A site lined with aromatic and aliphatic side chains asks a binder to cover a broad nonpolar surface while accommodating the charged residues scattered around it. Here that site belongs to a bacterial coenzyme Q-binding protein COQ10 START domain-containing protein, and the binder is a 69-residue minibinder with two helices.

Target sequence: MPKFETHRPVKHSPKQMYDLVADVEKYPEFLPLCEALTVRSRKERDGKTLLIADMTVGYKAIRETFTTQVLLNPEELAIDVKYIEGPFRYLDNRWRFEPAGEGCKVHFFIDYEFKSRILGAVMGSMFDRAFRMFAEAFEARADRVYG

Starting binder sequence: PSFRERAEGLADRLLPALAKEVRRVLEEEYGPDNVDPAEEREVLEKLQVLLVFFIVLLALREAFLHPNQ

Computed backbone of the complex, before any changes:
């Protein structure tokens, strides 16, 4: 099934980047098409925090809420997100934060599979197209800014 | 364009293409004369939501992999 792994060095420390990503309730403030994120439950055990969070996404008349489990591991600076309701057999999102000099290498990983083979076939094609179009947009921006 | 404008632009380009892709996949799976209109509509509605959701995931990736934007 489709897997996406990418990483990028940034100048902030691993702890700083972990804290930014872990602050999921701030996502609606800056994340386009994310309309709300509500933490329904917060449980702490063995130095880790498990959040149950409802993320609402929307654009024009299209709108839906997805339930997520967010496992925060500050000891390892690791964040694991599972999407636990909806059309997915599974959708796992992982963040890792690795020292790189005075900064950080931020790792982003997604692995997913749909319950329906038809949904999977269409989204596989559309997701690949979306990824290429996104990459093109960012490459063009980088050329203008960094030259 | 702003970060928001780029995400919305992506949605505007991909959502119209979705109906065509749904039809193509259903025809490939069942044959052109065997596509159920009710199933096609249901699949399209679910996929519109999922496409918006995946655009949000892509934007989330970009927000933290390109923090100086």
């Amino acid at each position: 099934m489709p897997k996406f792994e990418t990483h990028r060095p940034v100048k902030h420390s691993p702890k700083q980047m972990y804290d930014l990503v872990a602050d999921v309730e701030k996502y609606p403030e800056f994340l386009p098409l994310c309309e709300a994120l509500t933490v329904r439950s917060r449980k702490e055990r063995d130095g880790k925090t498990l959040l149950i969070a409802d993320m609402t996404v929307g654009y024009k008349a299209i709108r839906e809420t997805f339930t997520t489990q967010v496992l925060l591991n500050p000891e390892e600076l690791a964040i694991d997100v599972k999407y636990i309701e909806g059309p997915f057999r599974y959708l796992d999102n992982r963040w890792r934060f690795e020292p790189a000099g005075e900064g950080c290498k931020v790792h982003f990983f997604i692995d997913y599979e749909f319950k329906s083979r038809i949904l999977g076939a269409v989204m596989g094609s559309m997701f690949d197209r979306a990824f290429r179009m996104f990459a093109e947009a960012f490459e063009a921006r980088a050329d203008r800014v960094y030259g | 364009p702003s970060f928001r404008e780029r995400a919305e632009g992506l949605a505007d380009r991909l959502l119209p293409a979705l109906a065509k892709e749904v039809r193509r996949v259903l025809e490939e799976e069942y044959g052109p004369d065997n596509v159920d209109p009710a199933e096609e509509r249901e699949v399209l509605e679910k996929l519109q939501v999922l496409l918006v959701f995946f655009i949000v995931l892509l934007a989330l990736r970009e927000a933290f992999l390109h923090p100086n934007q």

All structures and binding effects described here are computed, and experiments would be needed to confirm them. Each step applies one or more edits to the template, meaning the best design up to that point, and is judged against it.

## Step 1: V52Y

Val52, in the binder's second helix, lies against the target's Leu33, Val57, Gly58, Tyr59 and Ile62. With tyrosine in its place, predicted affinity falls, and the template keeps valine. The ring retains most of these neighbours but loses Val57, and binder Leu15 separates from target Tyr59. A large aromatic group probably fits poorly in a space suited to a compact, branched side chain.

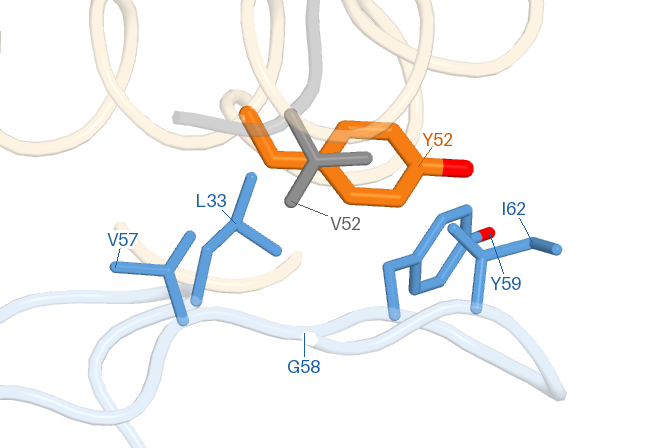
V52Y, with the old side chain in gray, the new one in orange, and target Leu33, Val57, Gly58, Tyr59 and Ile62 in blue. Here and below, any dashes link polar atoms that lie close in one sampled model; a bond that most other predictions lack is treated as absent in the text.

## Step 2: L57M

Binder Leu57, in the second helix, touches the target's strand residues Leu91 and Ile110. Methionine leaves predicted affinity essentially unchanged and is not adopted. It keeps Ile110 and exchanges Leu91 for target Tyr83 and Asn93, suggesting that a flexible chain of similar size can find equivalent contacts.

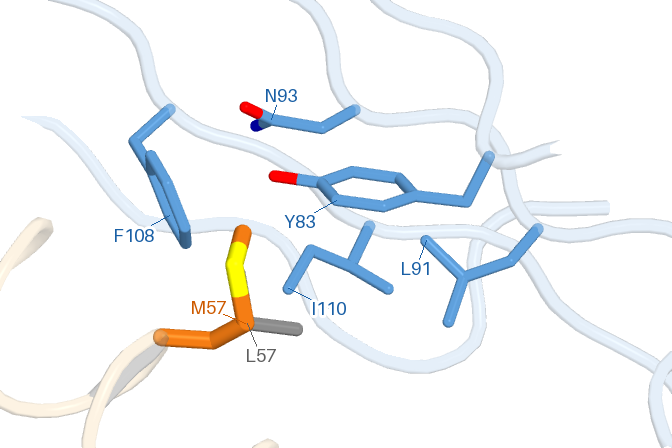
L57M beside target Tyr83, Leu91, Asn93 and Ile110.

## Step 3: F64L

Near the end of the second helix, binder Phe64 sits among target Met17, Leu20, Val21, Tyr27, Phe30 and Trp95. The edit to leucine is predicted neither to stabilize nor to destabilize the complex, so phenylalanine stays. Leucine reaches only Leu20, Val21 and Trp95, while binder Leu60 picks up target Phe30. This hydrophobic pocket apparently does not require an aromatic ring.

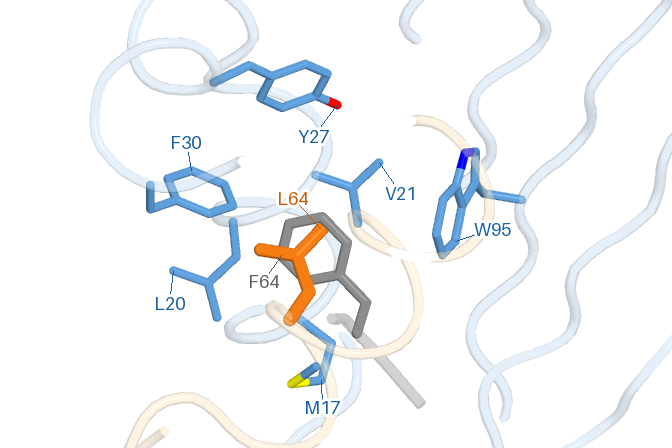
F64L among target Met17, Leu20, Val21, Tyr27, Phe30 and Trp95.

## Step 4: F53Y and E62D

Both edits fall in the binder's second helix, where Phe53 contacts target Val57, Phe66, Tyr83, Phe88 and Leu91, and Glu62 rests against target Phe134 and Phe138. Predicted affinity holds level, and neither edit is kept. Tyr53 loses Tyr83 and Phe88, whereas the shorter Asp62 preserves its charge and its partners. Both substitutions seem tolerable, although opposing effects could cancel.

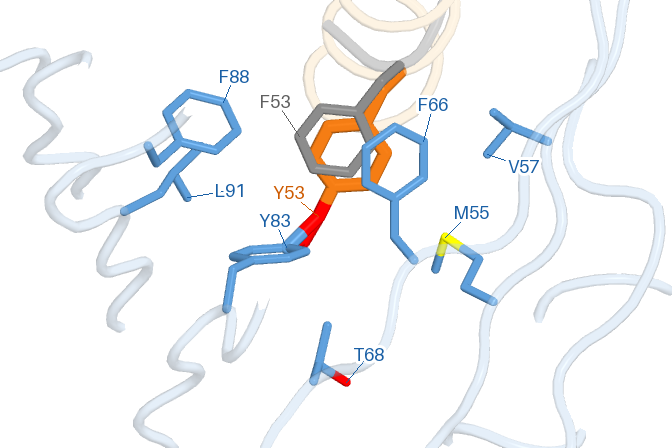
F53Y with target Val57, Phe66, Tyr83, Phe88 and Leu91.

## Step 5: R61Y

Arg61 of the binder's second helix lies along target strand residues Thr6 and Phe108. Replacing it with tyrosine makes no appreciable difference to predicted affinity, and the template stands. Tyr61 maintains both contacts and adds target Trp95, so the positive charge appears dispensable and the extra aromatic contact of little net value.

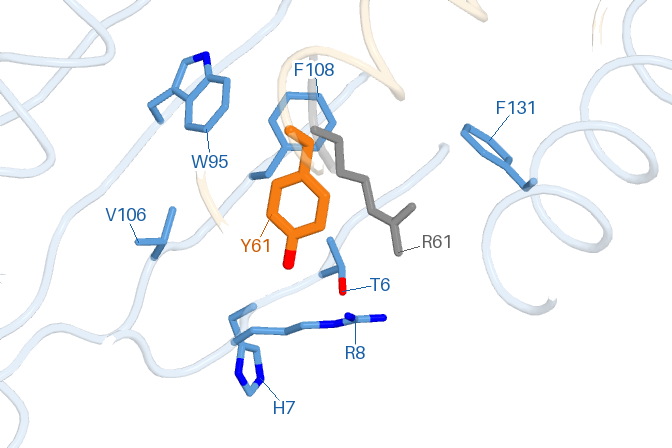
R61Y near target Thr6, Trp95 and Phe108.

## Step 6: E8N and I55V

Binder Glu8, in the first helix, touches target Tyr59, and binder Ile55, in the second, touches target Leu33. Changing them to asparagine and valine is predicted to destabilize the complex, and the pair is dropped. Both new residues keep their partners, and Asn8 even gains a backbone hydrogen bond with Tyr59. These contacts do not explain the decline, which cannot be assigned to either edit alone.

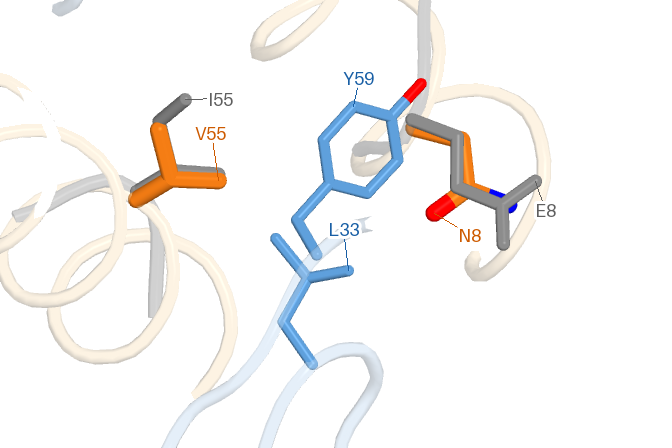
E8N and I55V with target Leu33 and Tyr59.

## Step 7: F64L and L65F

The leucine edit at binder Phe64, in the pocket by target Trp95, now comes with phenylalanine in place of binder Leu65, which contacts target Arg8 and Val106 and forms a backbone hydrogen bond with Arg8. Predicted affinity stays about the same, and so the template is retained. Leu64 again lacks the contacts with target Tyr27 and Phe30. Phe65 lies against target Arg8 and Val10 without the hydrogen bond. This end of the helix seems to accept several hydrophobic arrangements.

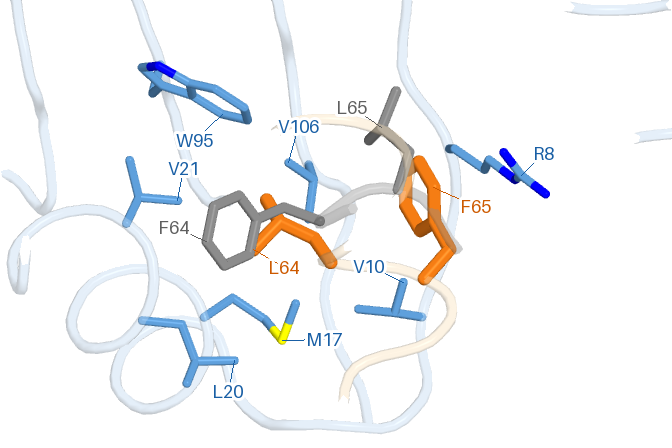
F64L and L65F with target Arg8, Val10, Met17, Leu20, Val21 and Trp95.

## Step 8: L14W

From the first helix, binder Leu14 faces the target's helical residues Met126, Arg129, Ala130 and Met133. Tryptophan has no clear effect on predicted affinity and is not carried forward. It meets exactly the same residues, which suggests that there is room for the indole but no new partner for it.

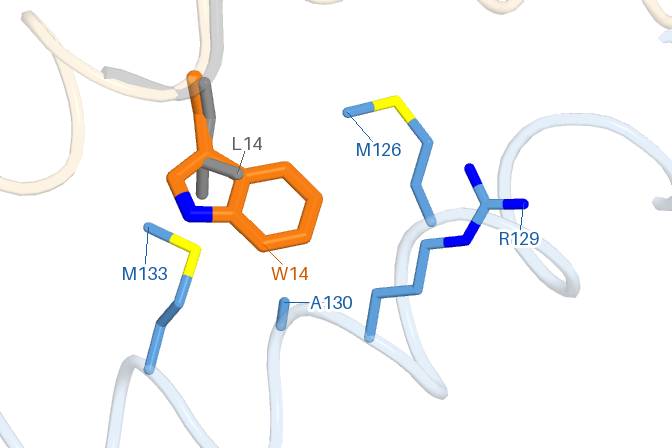
L14W against target Met126, Arg129, Ala130 and Met133.

## Step 9: E21V and V52N

Binder Glu21, in the first helix, touches target Val122 and Met126 and hydrogen-bonds to Ser125, while binder Val52 occupies the patch around target Val57 and Tyr59. When they become valine and asparagine, respectively, predicted affinity falls, and both edits are discarded. Val21 keeps the nonpolar contacts but loses the hydrogen bond. Asn52 retains only target Leu33, and binder Leu15 leaves target Tyr59 and Ile62. A polar amide in this nonpolar patch is a plausible cause, consistent with the position's sensitivity in step 1, but the missing hydrogen bond may also contribute.

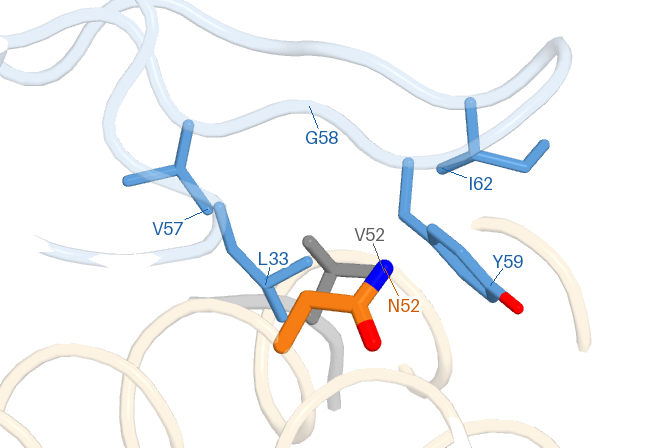
V52N with target Leu33, Val57, Gly58, Tyr59 and Ile62.

## Step 10: V49K

Val49, in the binder's second helix, contacts Glu64 and Phe66 on a target strand. Lysine here is predicted to stabilize the complex, and the variant becomes the template. Lys49 gives up Phe66 but forms a salt bridge with Glu64. The gain probably comes from offering that carboxylate a complementary charge where valine presents only hydrocarbon.

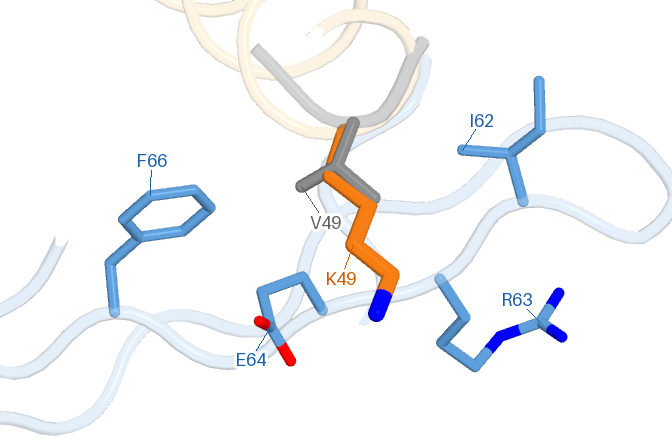
V49K beside target Ile62, Arg63, Glu64 and Phe66.

## Step 11: R4H and V56R

Binder Arg4, early in the first helix, touches target Pro32, and binder Val56, in the second, sits against target Leu31, Leu33 and Val57. With histidine and arginine in these respective positions, predicted affinity falls, so the template is unchanged. His4 still meets Pro32. Arg56 keeps valine's partners, extends to target Cys34 and Met55, and hydrogen-bonds to Tyr83. Burying a charge among largely nonpolar residues may cost more than these contacts return, though the paired edit prevents a firm attribution.

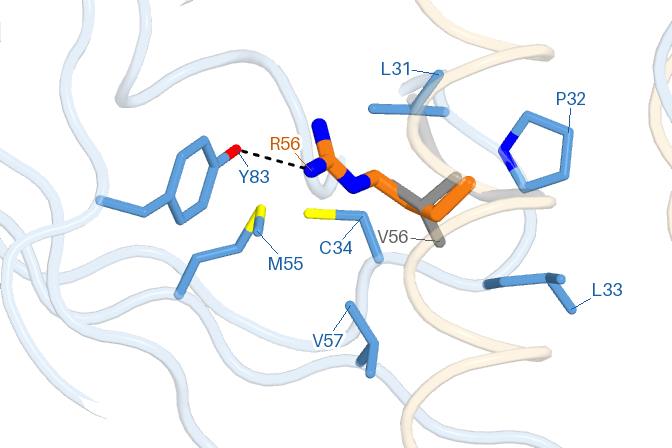
V56R among target Leu31, Leu33, Cys34, Met55, Val57 and Tyr83.

## Step 12: L47G

Leu47 of the binder's second helix leans on a target helix at Leu119, Val122 and Met123. On replacement with glycine, predicted affinity rises, and the edit joins V49K in the template. Gly47 only grazes Leu119 and Met123, but binder Leu50 now reaches target Leu119 and binder Val25 regains target Ile118. Glycine normally sacrifices both hydrophobic contact and helix stability, so the local contacts offer no ready explanation. Removing bulk may let the neighbouring helices settle together more favorably.

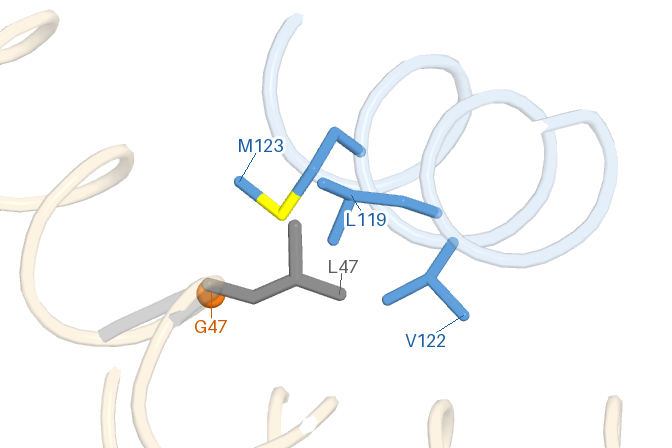
L47G facing target Leu119, Val122 and Met123.

## Step 13: F53Y

Tyrosine now replaces binder Phe53 as a single edit, at a position still surrounded by target Val57, Phe66, Tyr83, Phe88 and Leu91. The complex is predicted to be about as stable as before, and phenylalanine remains. Tyr53 contacts target Met55, Val57 and Phe66. As in step 4, the ring seems able to accommodate a hydroxyl by changing partners at little cost.

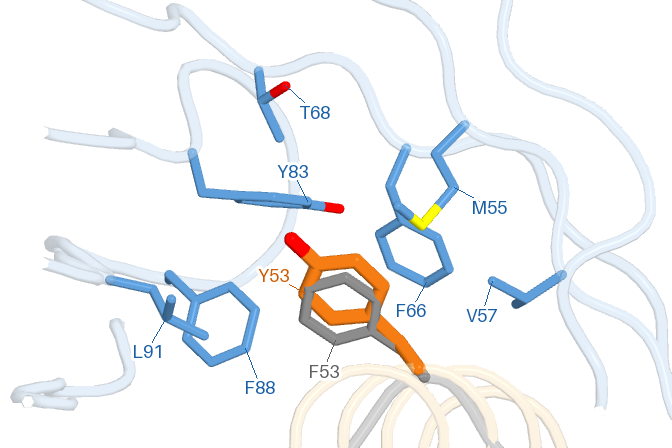
F53Y with target Met55, Val57, Phe66, Tyr83, Phe88 and Leu91.

## Step 14: R6H

In the template, Arg6 of the binder's first helix lies near another positive residue, target Arg141. Predicted affinity is much the same with histidine, which is not adopted. His6 removes the pairing of like charges and touches target Phe138. Any repulsion between the arginines is therefore probably weak, or offset by something histidine lacks.

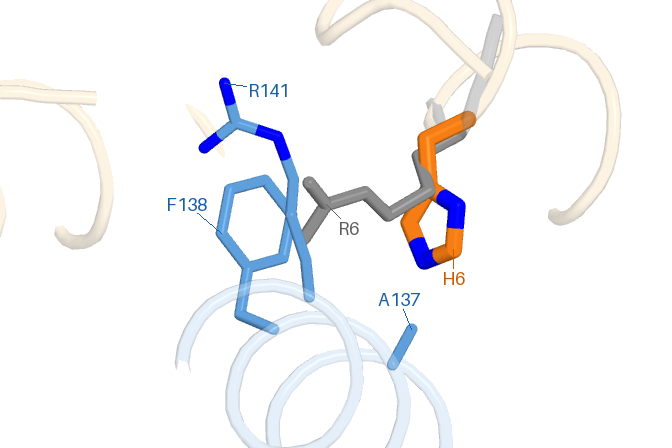
R6H near target Ala137, Phe138 and Arg141.

## Step 15: F53I

This edit puts isoleucine in place of binder Phe53, whose ring adjoins the target's aromatic Phe66, Tyr83 and Phe88 as well as Val57 and Leu91. No clear shift in predicted affinity follows, and the template stands. Ile53 keeps all of these but Phe88. Taken with the tyrosine variants, this suggests that hydrophobic bulk suffices here, with or without a ring.

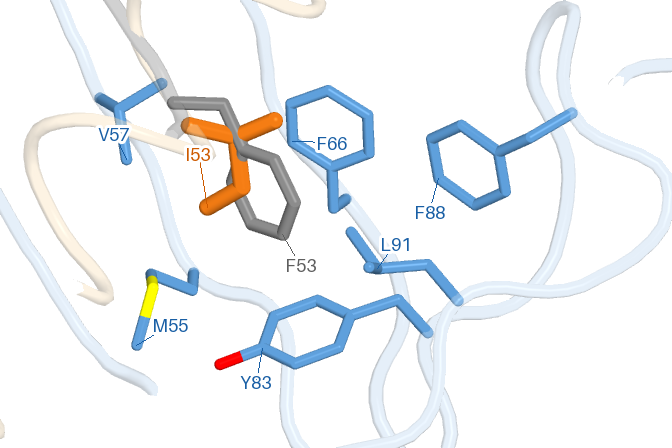
F53I among target Val57, Phe66, Tyr83, Phe88 and Leu91.

## Step 16: A7V and F64V

Binder Ala7, in the first helix, touches target Pro32, while binder Phe64 fills the pocket bounded by target Met17, Leu20, Val21, Tyr27, Phe30 and Trp95. Valine at both positions is predicted to stabilize the complex, and both edits enter the template. Val7 spans target Pro32 and Phe134, and nearby binder Arg6 and Leu10 engage target Ala137, the former by a hydrogen bond to its backbone. Val64 loses Tyr27 and Phe30 but gains target Val106. Closer seating of the first helix could explain the gain, as could a better fit in the pocket, since neither edit is tested alone.

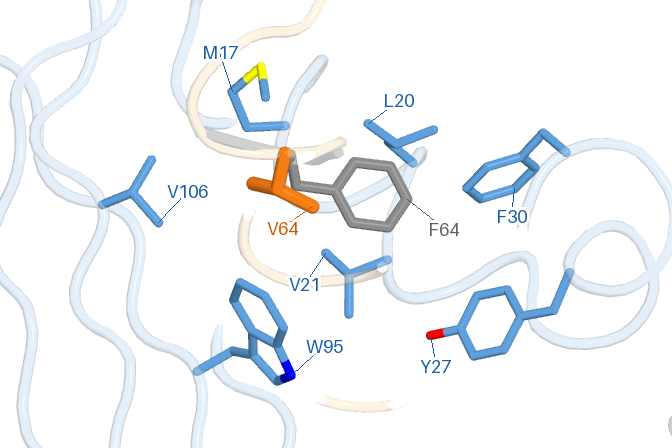
F64V with target Met17, Leu20, Val21, Tyr27, Phe30, Trp95 and Val106.

## Step 17: D12Y

Asp12, in the binder's first helix, contacts and hydrogen-bonds to target Tyr59 and forms a salt bridge with target Lys60. Substituting tyrosine leaves predicted affinity about level, and aspartate is kept. Tyr12 loses both polar interactions and merely brushes Tyr59. Those interactions may contribute little net energy, as is common where water competes for the same groups.

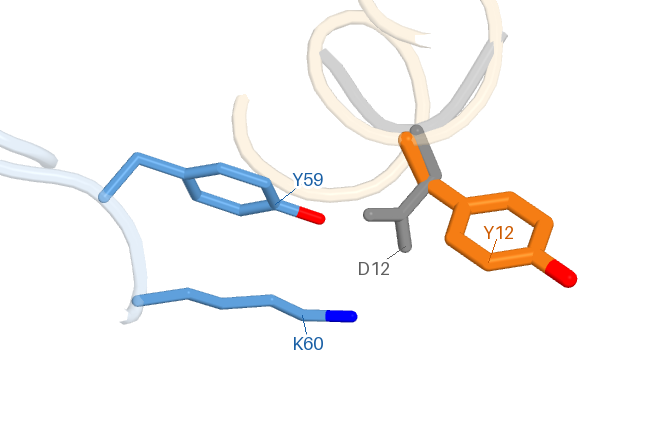
D12Y beside target Tyr59 and Lys60.

## The resulting design and the target's preferences

The best design is the template from step 16, carrying A7V, L47G, V49K and F64V. Its predicted affinity is far above that of the starting binder, and its interface is modelled with confidence.

Final binder sequence: PSFRERVEGLADRLLPALAKEVRRVLEEEYGPDNVDPAEEREVLEKGQKLLVFFIVLLALREAVLHPNQ

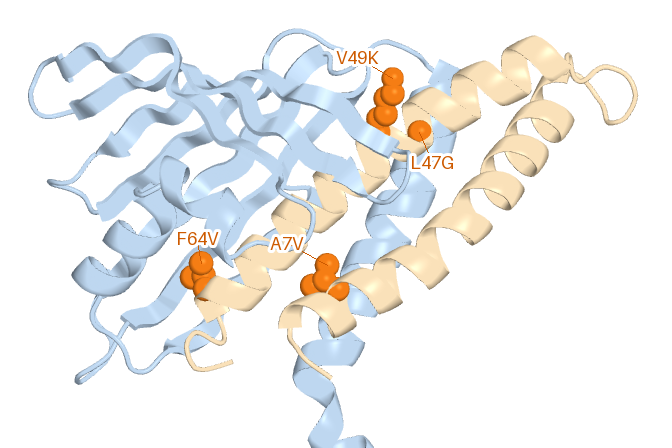
The whole final complex, with the target in pale blue, the binder in pale orange, and the side chains that differ from the start as orange spheres.

The predictions favor a largely hydrophobic second helix, with binder Leu50, Val52, Phe53, Phe54, Val56, Leu58, Leu60 and Val64 carrying much of the interface. Val7, Leu10, Leu14 and Leu15 support it from the first helix. Several of these positions are never edited, so their importance is inferred from contacts alone.

Compact nonpolar side chains are favored at binder positions 52 and 56, and valines at 7 and 64 are favored as a pair. Position 49 prefers lysine to valine beside target Glu64, although the final model retains that contact without the salt bridge. Position 47 does better with glycine than with leucine. Position 53 accepts phenylalanine, tyrosine or isoleucine, and aromatic replacements at 14 and 61 bring no predicted benefit.

The predictions argue against a bulky ring at binder position 52. Less certainly, because the evidence comes from paired edits, they also disfavor a polar group at 52, a long charged side chain at 56, and the combination of E8N with I55V. Overall, they favor matching the size and polarity of each side chain to its patch of the target over simply adding contacts.